Interviewer: What chemical problem does a binder face on this bacterial molybdopterin synthase sulfur carrier subunit?

Designer: It must cover a patch of aromatic and proline side chains bordered by arginines, while satisfying exposed backbone. Every structure and every gain, loss or neutral effect here is a computational estimate, not a measurement.

Interviewer: The target reads: MRLRLFASLRDAAGIEAVELELPDDITVGEALDQLCALYPALGRWREHIMLARNRRYVTIEDRLADGDEIALFPPVSGG

The starting helical minibinder reads: SEEERRMRELYQRAIQIALDAAEEHGLSDEALSRLVDLAIDAFYNSAKSLTPDEFIRDVERLVDREVAEALEEEAAQ

The predicted pose of the binder on its target:
Amino acid sequence: MRLRLFASLRDAAGIEAVELELPDDITVGEALDQLCALYPALGRWREHIMLARNRRYVTIEDRLADGDEIALFPPVSGG
Amino acid sequence: SEEERRMRELYQRAIQIALDAAEEHGLSDEALSRLVDLAIDAFYNSAKSLTPDEFIRDVERLVDREVAEALEEEAAQ
């Protein structure tokens, strides 16, 4: 599964994209938890990060499928 | 609050304009990143000082310009 970070998230983590091996039945929130474990600088945004799966906005409760790409954007107020 | 909801909607729409433009024109991941950066920067810099319609027109204008530049770069390769 590929995760792509934009704007200040990219800058804070120091990466633009990362490939993670995740279980098929994982939720968006669980994938985000694993990302924040690898890149702790993202933790402060965890509750407010905006997420899109395959260019459509999703919530942390949505489930992921094989080949999904998750885009992460900084919060509305995070400037 | 109503203002917070409105601002969230404008933010999401600005980003969606960038995403849709990159998909429509088949742009590279690098160009997509630049378009999203432009939309987010425009939101943080000007969304509070403009009406929603003015803000969206500005985002569309910025994105259209960057799309044109990205297409020229690809054609020069």

In the binder's second helix, Tyr44 hydrogen-bonds to the target's Pro75 backbone and rests against Gly78. Does Y44R improve predicted binding?

Designer: Yes. Arg44 bonds to the backbone of both Pro75 and Val76, perhaps because its long side chain offers several donors. The binder's Gln16 also gains a bond to the target's Arg55 backbone. This becomes the parent sequence, on which further substitutions build.

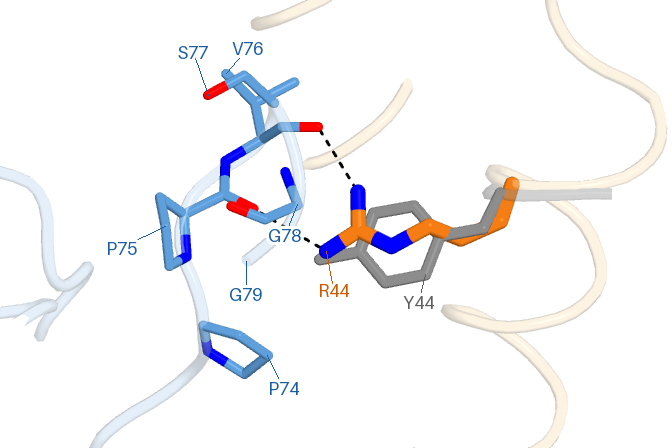
Y44R beside target Pro75 and Val76, with the old side chain gray, the new one orange and the target blue. Each close-up shows one of several predicted models, with close polar atoms joined by dashes; the text follows the consensus of the predictions, so the two can differ.

Interviewer: Binder Leu32 lies against target Phe6, and Ser33 hydrogen-bonds to target Arg10. Does L32A+S33V strengthen the modelled hold?

Designer: No, it gets far weaker. Val33 meets Arg4 and Phe6, but Ala32 only grazes Arg55, and binder Leu19 loses its contacts. Lost bulk and lost hydrogen bonding may both matter.

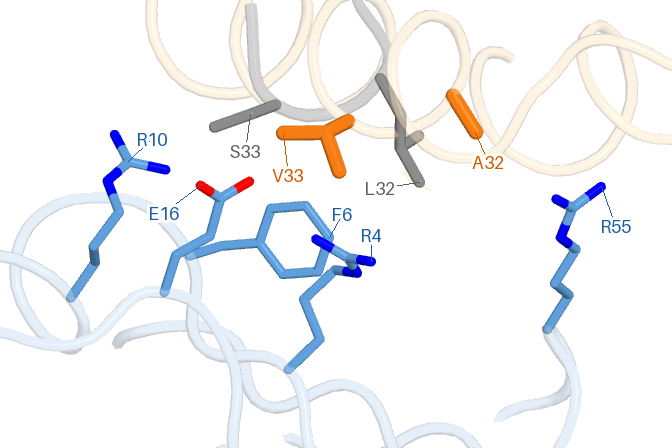
L32A+S33V with target Arg4, Phe6, Arg10 and Arg55.

Interviewer: Binder Glu30 has no lasting target contact. Is the design improved by E30S?

Designer: It appears not; the prediction hardly changes. Ser30 makes no lasting contact either, so the parent sequence stays.

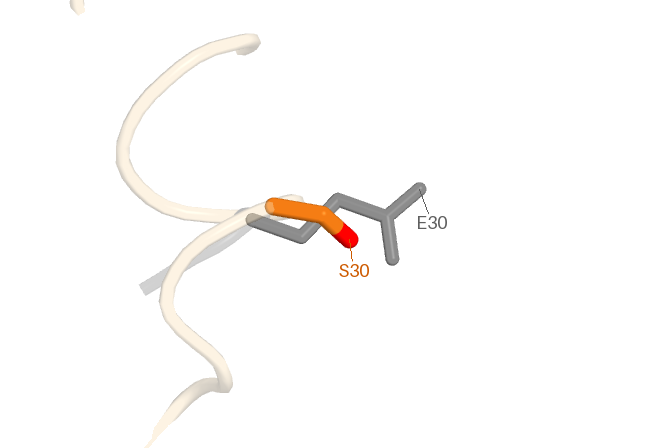
E30S, with no target residue near enough to draw.

Interviewer: Ala22, in the binder's first helix, just brushes target Arg55. Does A22S improve computed binding?

Designer: No, it's roughly neutral. Serine brushes Arg55 too, its hydroxyl apparently finding no partner.

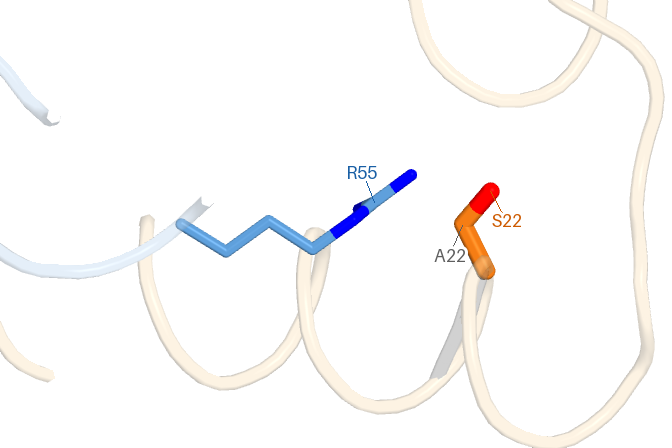
A22S near target Arg55.

Interviewer: Binder Asp29 forms salt bridges with target Arg2 and Arg4, while Glu30 is free. Does D29E+E30Q strengthen the hold?

Designer: No, predicted binding stays about where it was. Glu29 keeps both bridges and Gln30 remains free, suggesting that either acid's length suits these arginines.

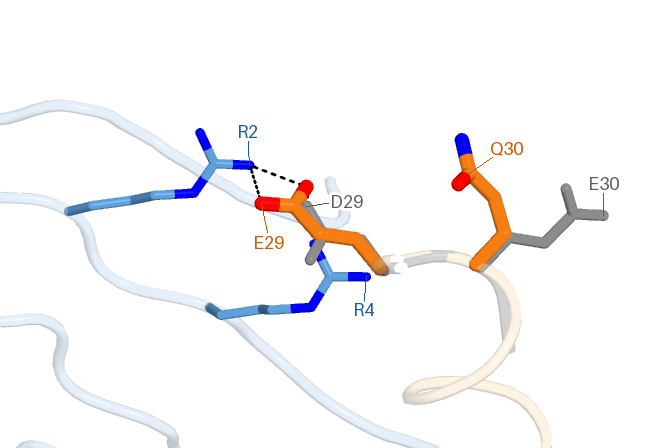
D29E+E30Q with target Arg2 and Arg4.

Interviewer: Binder Arg8 skims target Met50 and Val76, Leu19 contacts Arg55 and Phe73, Leu32 meets Phe6, and Asp37 pairs with Arg10. Is the design improved by R8L+L19V+L32M+D37N?

Designer: It appears not; predicted binding is far worse. No reliable bound arrangement emerges, so contacts cannot explain it. Neutralizing Asp37 and shortening Leu19 are plausible suspects.

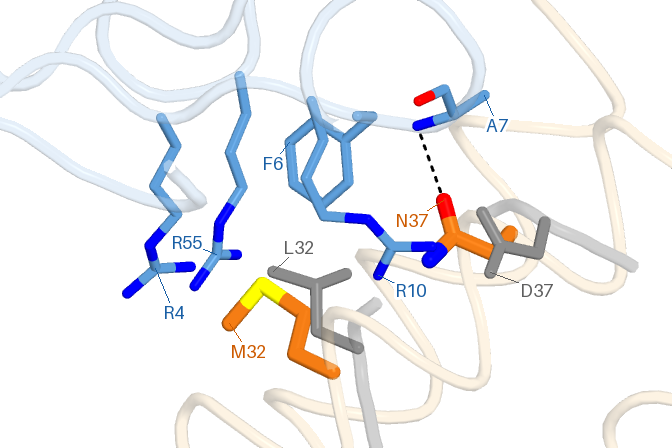
L32M and D37N with target Phe6, Arg10 and Arg55.

Interviewer: Binder Asp20 grazes target Arg56, Leu32 covers Phe6, and Ser33 and Asp37 engage Arg10. Does D20T+L32N+S33E+D37Y improve predicted binding?

Designer: No, it makes it much worse, and the model cannot place the binder with confidence. This variant also removes the acid at 37, though that cause isn't isolated.

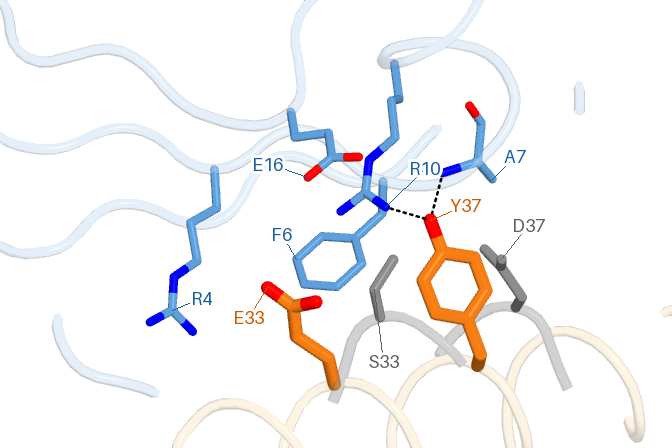
S33E and D37Y with target Phe6, Arg10 and Glu16.

Interviewer: Binder Gln12 contacts target Met50 and Tyr57, Ser33 bonds to Arg10, and Thr51 and Asp64 lack steady partners. Does Q12K+S33T+T51S+D64G strengthen the modelled hold?

Designer: No, it stays roughly level. Lys12 preserves glutamine's contacts, and Thr33 bonds to target Glu16 instead. Binder Asp37 and Ile40 pick up target Ala7, without evident net benefit. The parent sequence stands.

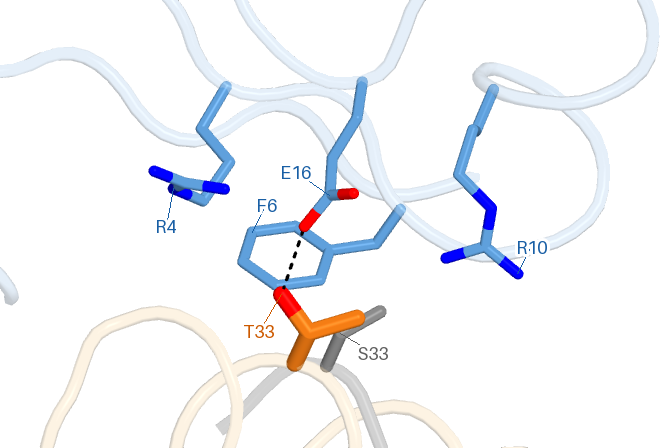
S33T with target Phe6, Arg10 and Glu16.

Interviewer: Binder Gln16 bonds to the target's Arg55 backbone, and Ala22 brushes that arginine. Is the design improved by Q16F+A22I?

Designer: It appears not; computed binding worsens. Phe16 lies against Arg55, Arg56 and Tyr57, while Ile22 loses touch. Hydrogen bonds from binder positions 12, 16 and 44 disappear, probably outweighing the added packing.

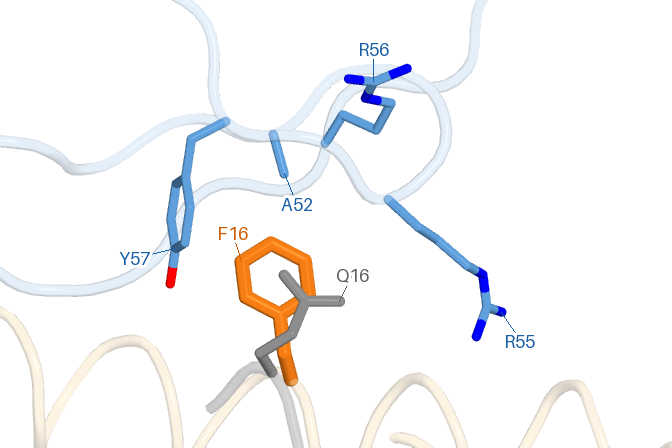
Q16F with target Arg55, Arg56 and Tyr57.

Interviewer: Binder Gln12 rests on target Met50 and Tyr57; Leu19 touches Phe73 and bonds to Arg55 through its backbone. Does Q12K+L19M improve predicted binding?

Designer: Yes, and both substitutions enter the parent sequence. Lys12 keeps the same contacts, while flexible Met19 lies against both Arg55 and Phe73, without the backbone bond. Q12K appeared earlier in a neutral variant, which hints at methionine without isolating it.

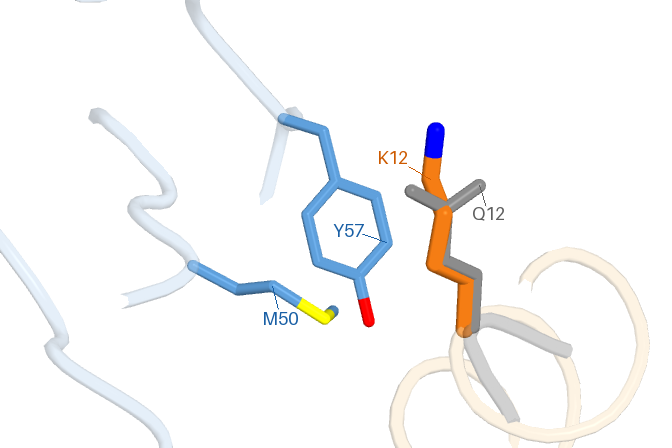
Q12K with target Met50 and Tyr57.

Interviewer: Binder Lys12 contacts target Met50 and Tyr57, Gln16 bonds to Arg55, Asp29 pairs with Arg4, and Phe43 meets Val76. Does K12L+Q16I+D29E+F43W strengthen the hold?

Designer: No, the modelled hold is far weaker. Leu12 and Trp43 still pack, and Glu29 bridges Arg2 and Arg4, though near the target's acidic Glu69. But positions 12, 16 and 44 again lose hydrogen bonds, a likely cost.

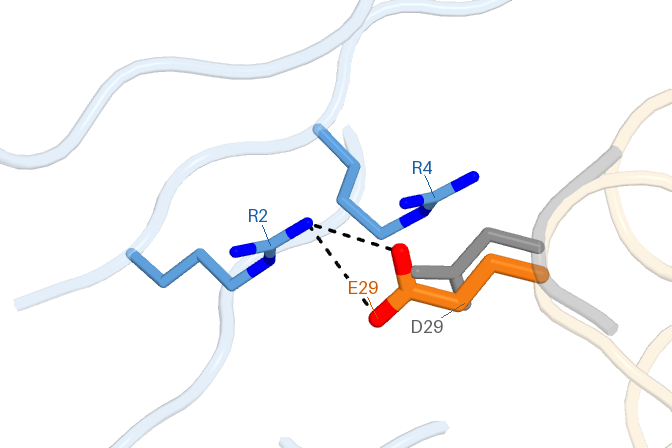
D29E with target Arg2 and Arg4.

Interviewer: Binder Val36 sits against target Phe6 and Phe73. Is the design improved by V36P?

Designer: It appears not; predicted binding worsens. Pro36 touches both rings, but proline lacks the backbone hydrogen a helix needs. Distortion could explain why binder Leu32 loses Phe6 and Ser33 loses Arg10.

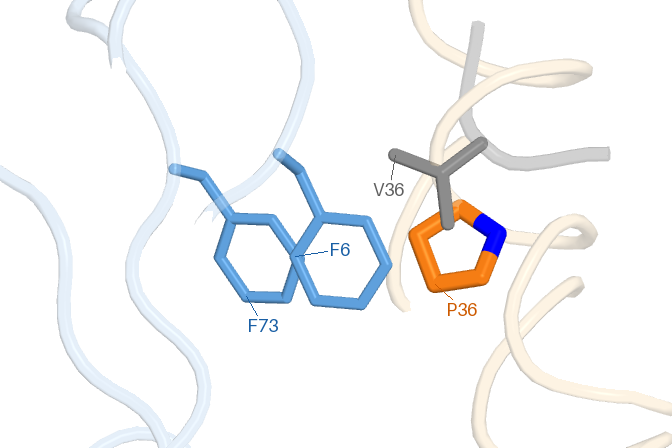
V36P with target Phe6 and Phe73.

Interviewer: Binder Tyr11 contacts target Met50, Pro74, Pro75 and Val76, bonding to Pro74's backbone. Ile15 leans on Phe73. Does Y11F+I15V improve computed binding?

Designer: No, it makes it far worse. Val15 still reaches Phe73, but Phe11, lacking the hydroxyl, loses the hydrogen bond and both prolines. Binder Arg44 also releases Pro75, so tyrosine may help organize this corner.

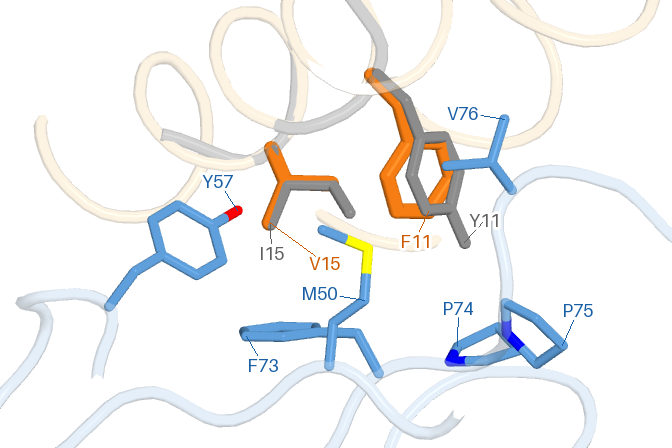
Y11F+I15V with target Met50, Phe73, Pro74, Pro75 and Val76.

Interviewer: Does I15V alone, shortening that side chain against target Phe73, strengthen the hold?

Designer: No, predicted binding gets weaker, though less so than with the pair. Valine keeps Phe73, but binder Tyr11 slips off Pro75. Isoleucine's extra carbon seems to support the fit, and the pair's further loss points to Y11F.

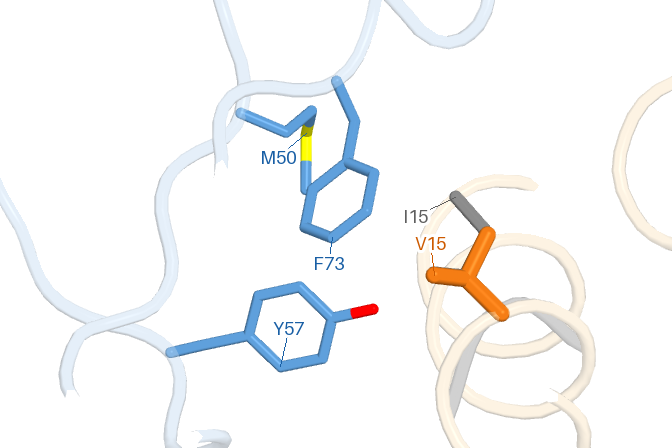
I15V with target Met50, Tyr57 and Phe73.

Interviewer: Binder Tyr11 and Ile40 both touch target Pro74, Asp29 pairs with Arg4, and Ser33 bonds to Arg10. Is the design improved by Y11M+D29Q+S33R+I40Y?

Designer: It appears not; modelled binding worsens sharply. Tyr40 adds Ala7, but Met11 loses both prolines and the backbone bond, and Gln29 trades a salt bridge for a hydrogen bond. Arg33 pairs with target Glu16 yet sits near positive Arg10. Several faults may combine.

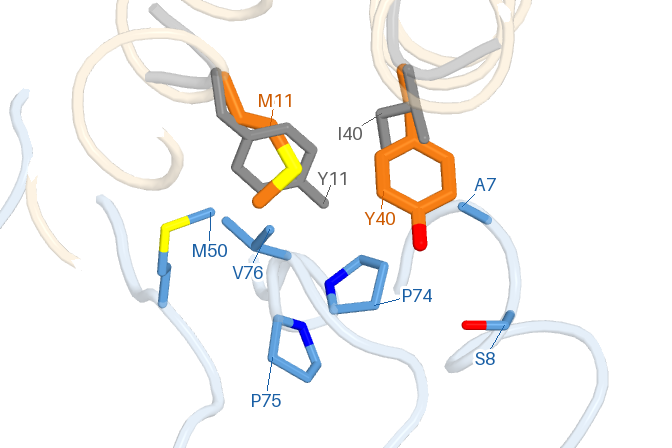
Y11M and I40Y with target Ala7, Met50, Pro74 and Val76.

Interviewer: Binder Lys12 meets target Met50 and Tyr57, Asp29 and Asp37 pair with Arg4 and Arg10, and Arg44 bonds to Pro75. Does K12L+D29I+D37E+R44E improve predicted binding?

Designer: No, it's far worse. Leu12 keeps its contacts and Glu37 keeps Arg10, but Ile29 cannot form a salt bridge and Glu44 disengages. A carboxylate cannot donate to backbone carbonyls, which probably contributes.

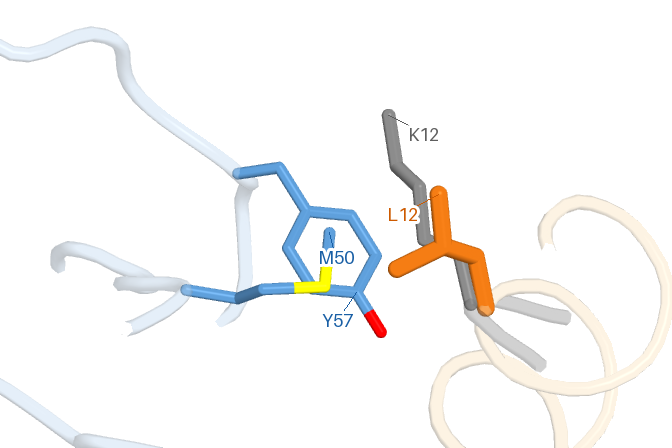
K12L with target Met50 and Tyr57.

Interviewer: Binder Arg8 skims target Val76, Leu32 covers Phe6, Ser33 bonds to Arg10, and Asn45 has no steady partner. Does R8L+L32E+S33T+N45R strengthen the modelled hold?

Designer: Yes, and all four are kept. Leu8 settles against Val76, and Glu32 bridges Arg4 and Arg55 despite nearby Glu69. Thr33 bonds to Arg4 and takes over packing on Phe6, while Arg45 stays free. The acid between two arginines is an attractive explanation, but no substitution is isolated.

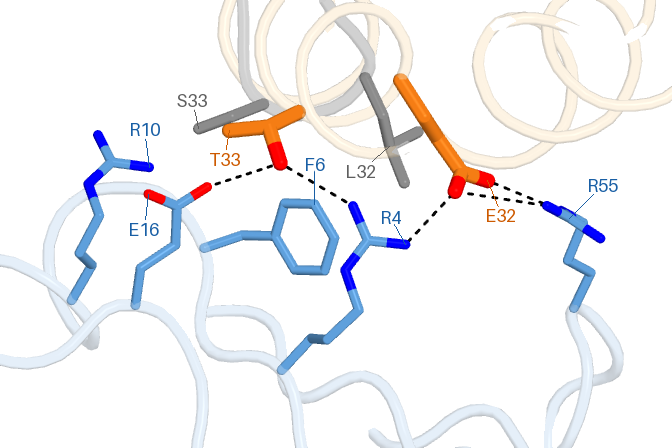
L32E and S33T with target Arg4, Phe6 and Arg55.

Interviewer: Which design comes out best?

Designer: That one, carrying R8L+Q12K+L19M+L32E+S33T+Y44R+N45R. Its interface is modelled with confidence, and its predicted binding is far better than the start's. It reads: SEEERRMLELYKRAIQIAMDAAEEHGLSDEAETRLVDLAIDAFRRSAKSLTPDEFIRDVERLVDREVAEALEEEAAQ

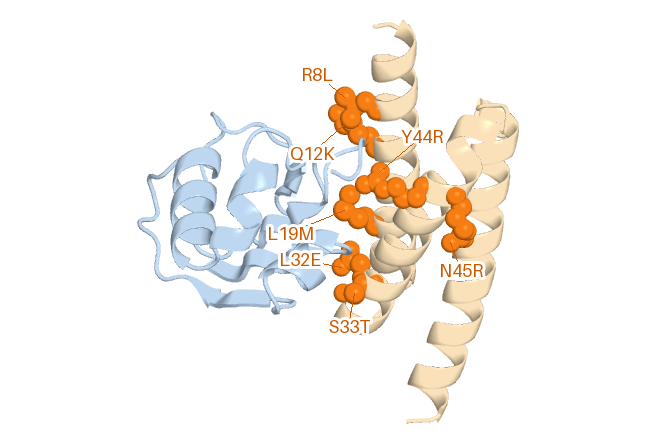
The final complex, with the target pale blue, the binder pale orange and the substituted side chains as orange spheres.

Interviewer: So what does this target want?

Designer: The predictions favor a nonpolar center, with binder Ile15, Met19 and Val36 covering target Phe73, Thr33 and Val36 on Phe6, and Leu8, Ile40 and Phe43 along Pro74 to Val76. They favor side-chain donors for exposed target backbone: tyrosine at 11, glutamine at 16 and arginine at 44. Around the edge, acids at binder positions 23, 29, 32 and 37 match the target's arginines, though that evidence comes from contacts and combined substitutions. Positions 22 and 30 tolerate serine. The predictions argue against proline at 36, shrinking Ile15, removing Tyr11's hydroxyl, and giving up backbone hydrogen bonds for extra nonpolar bulk.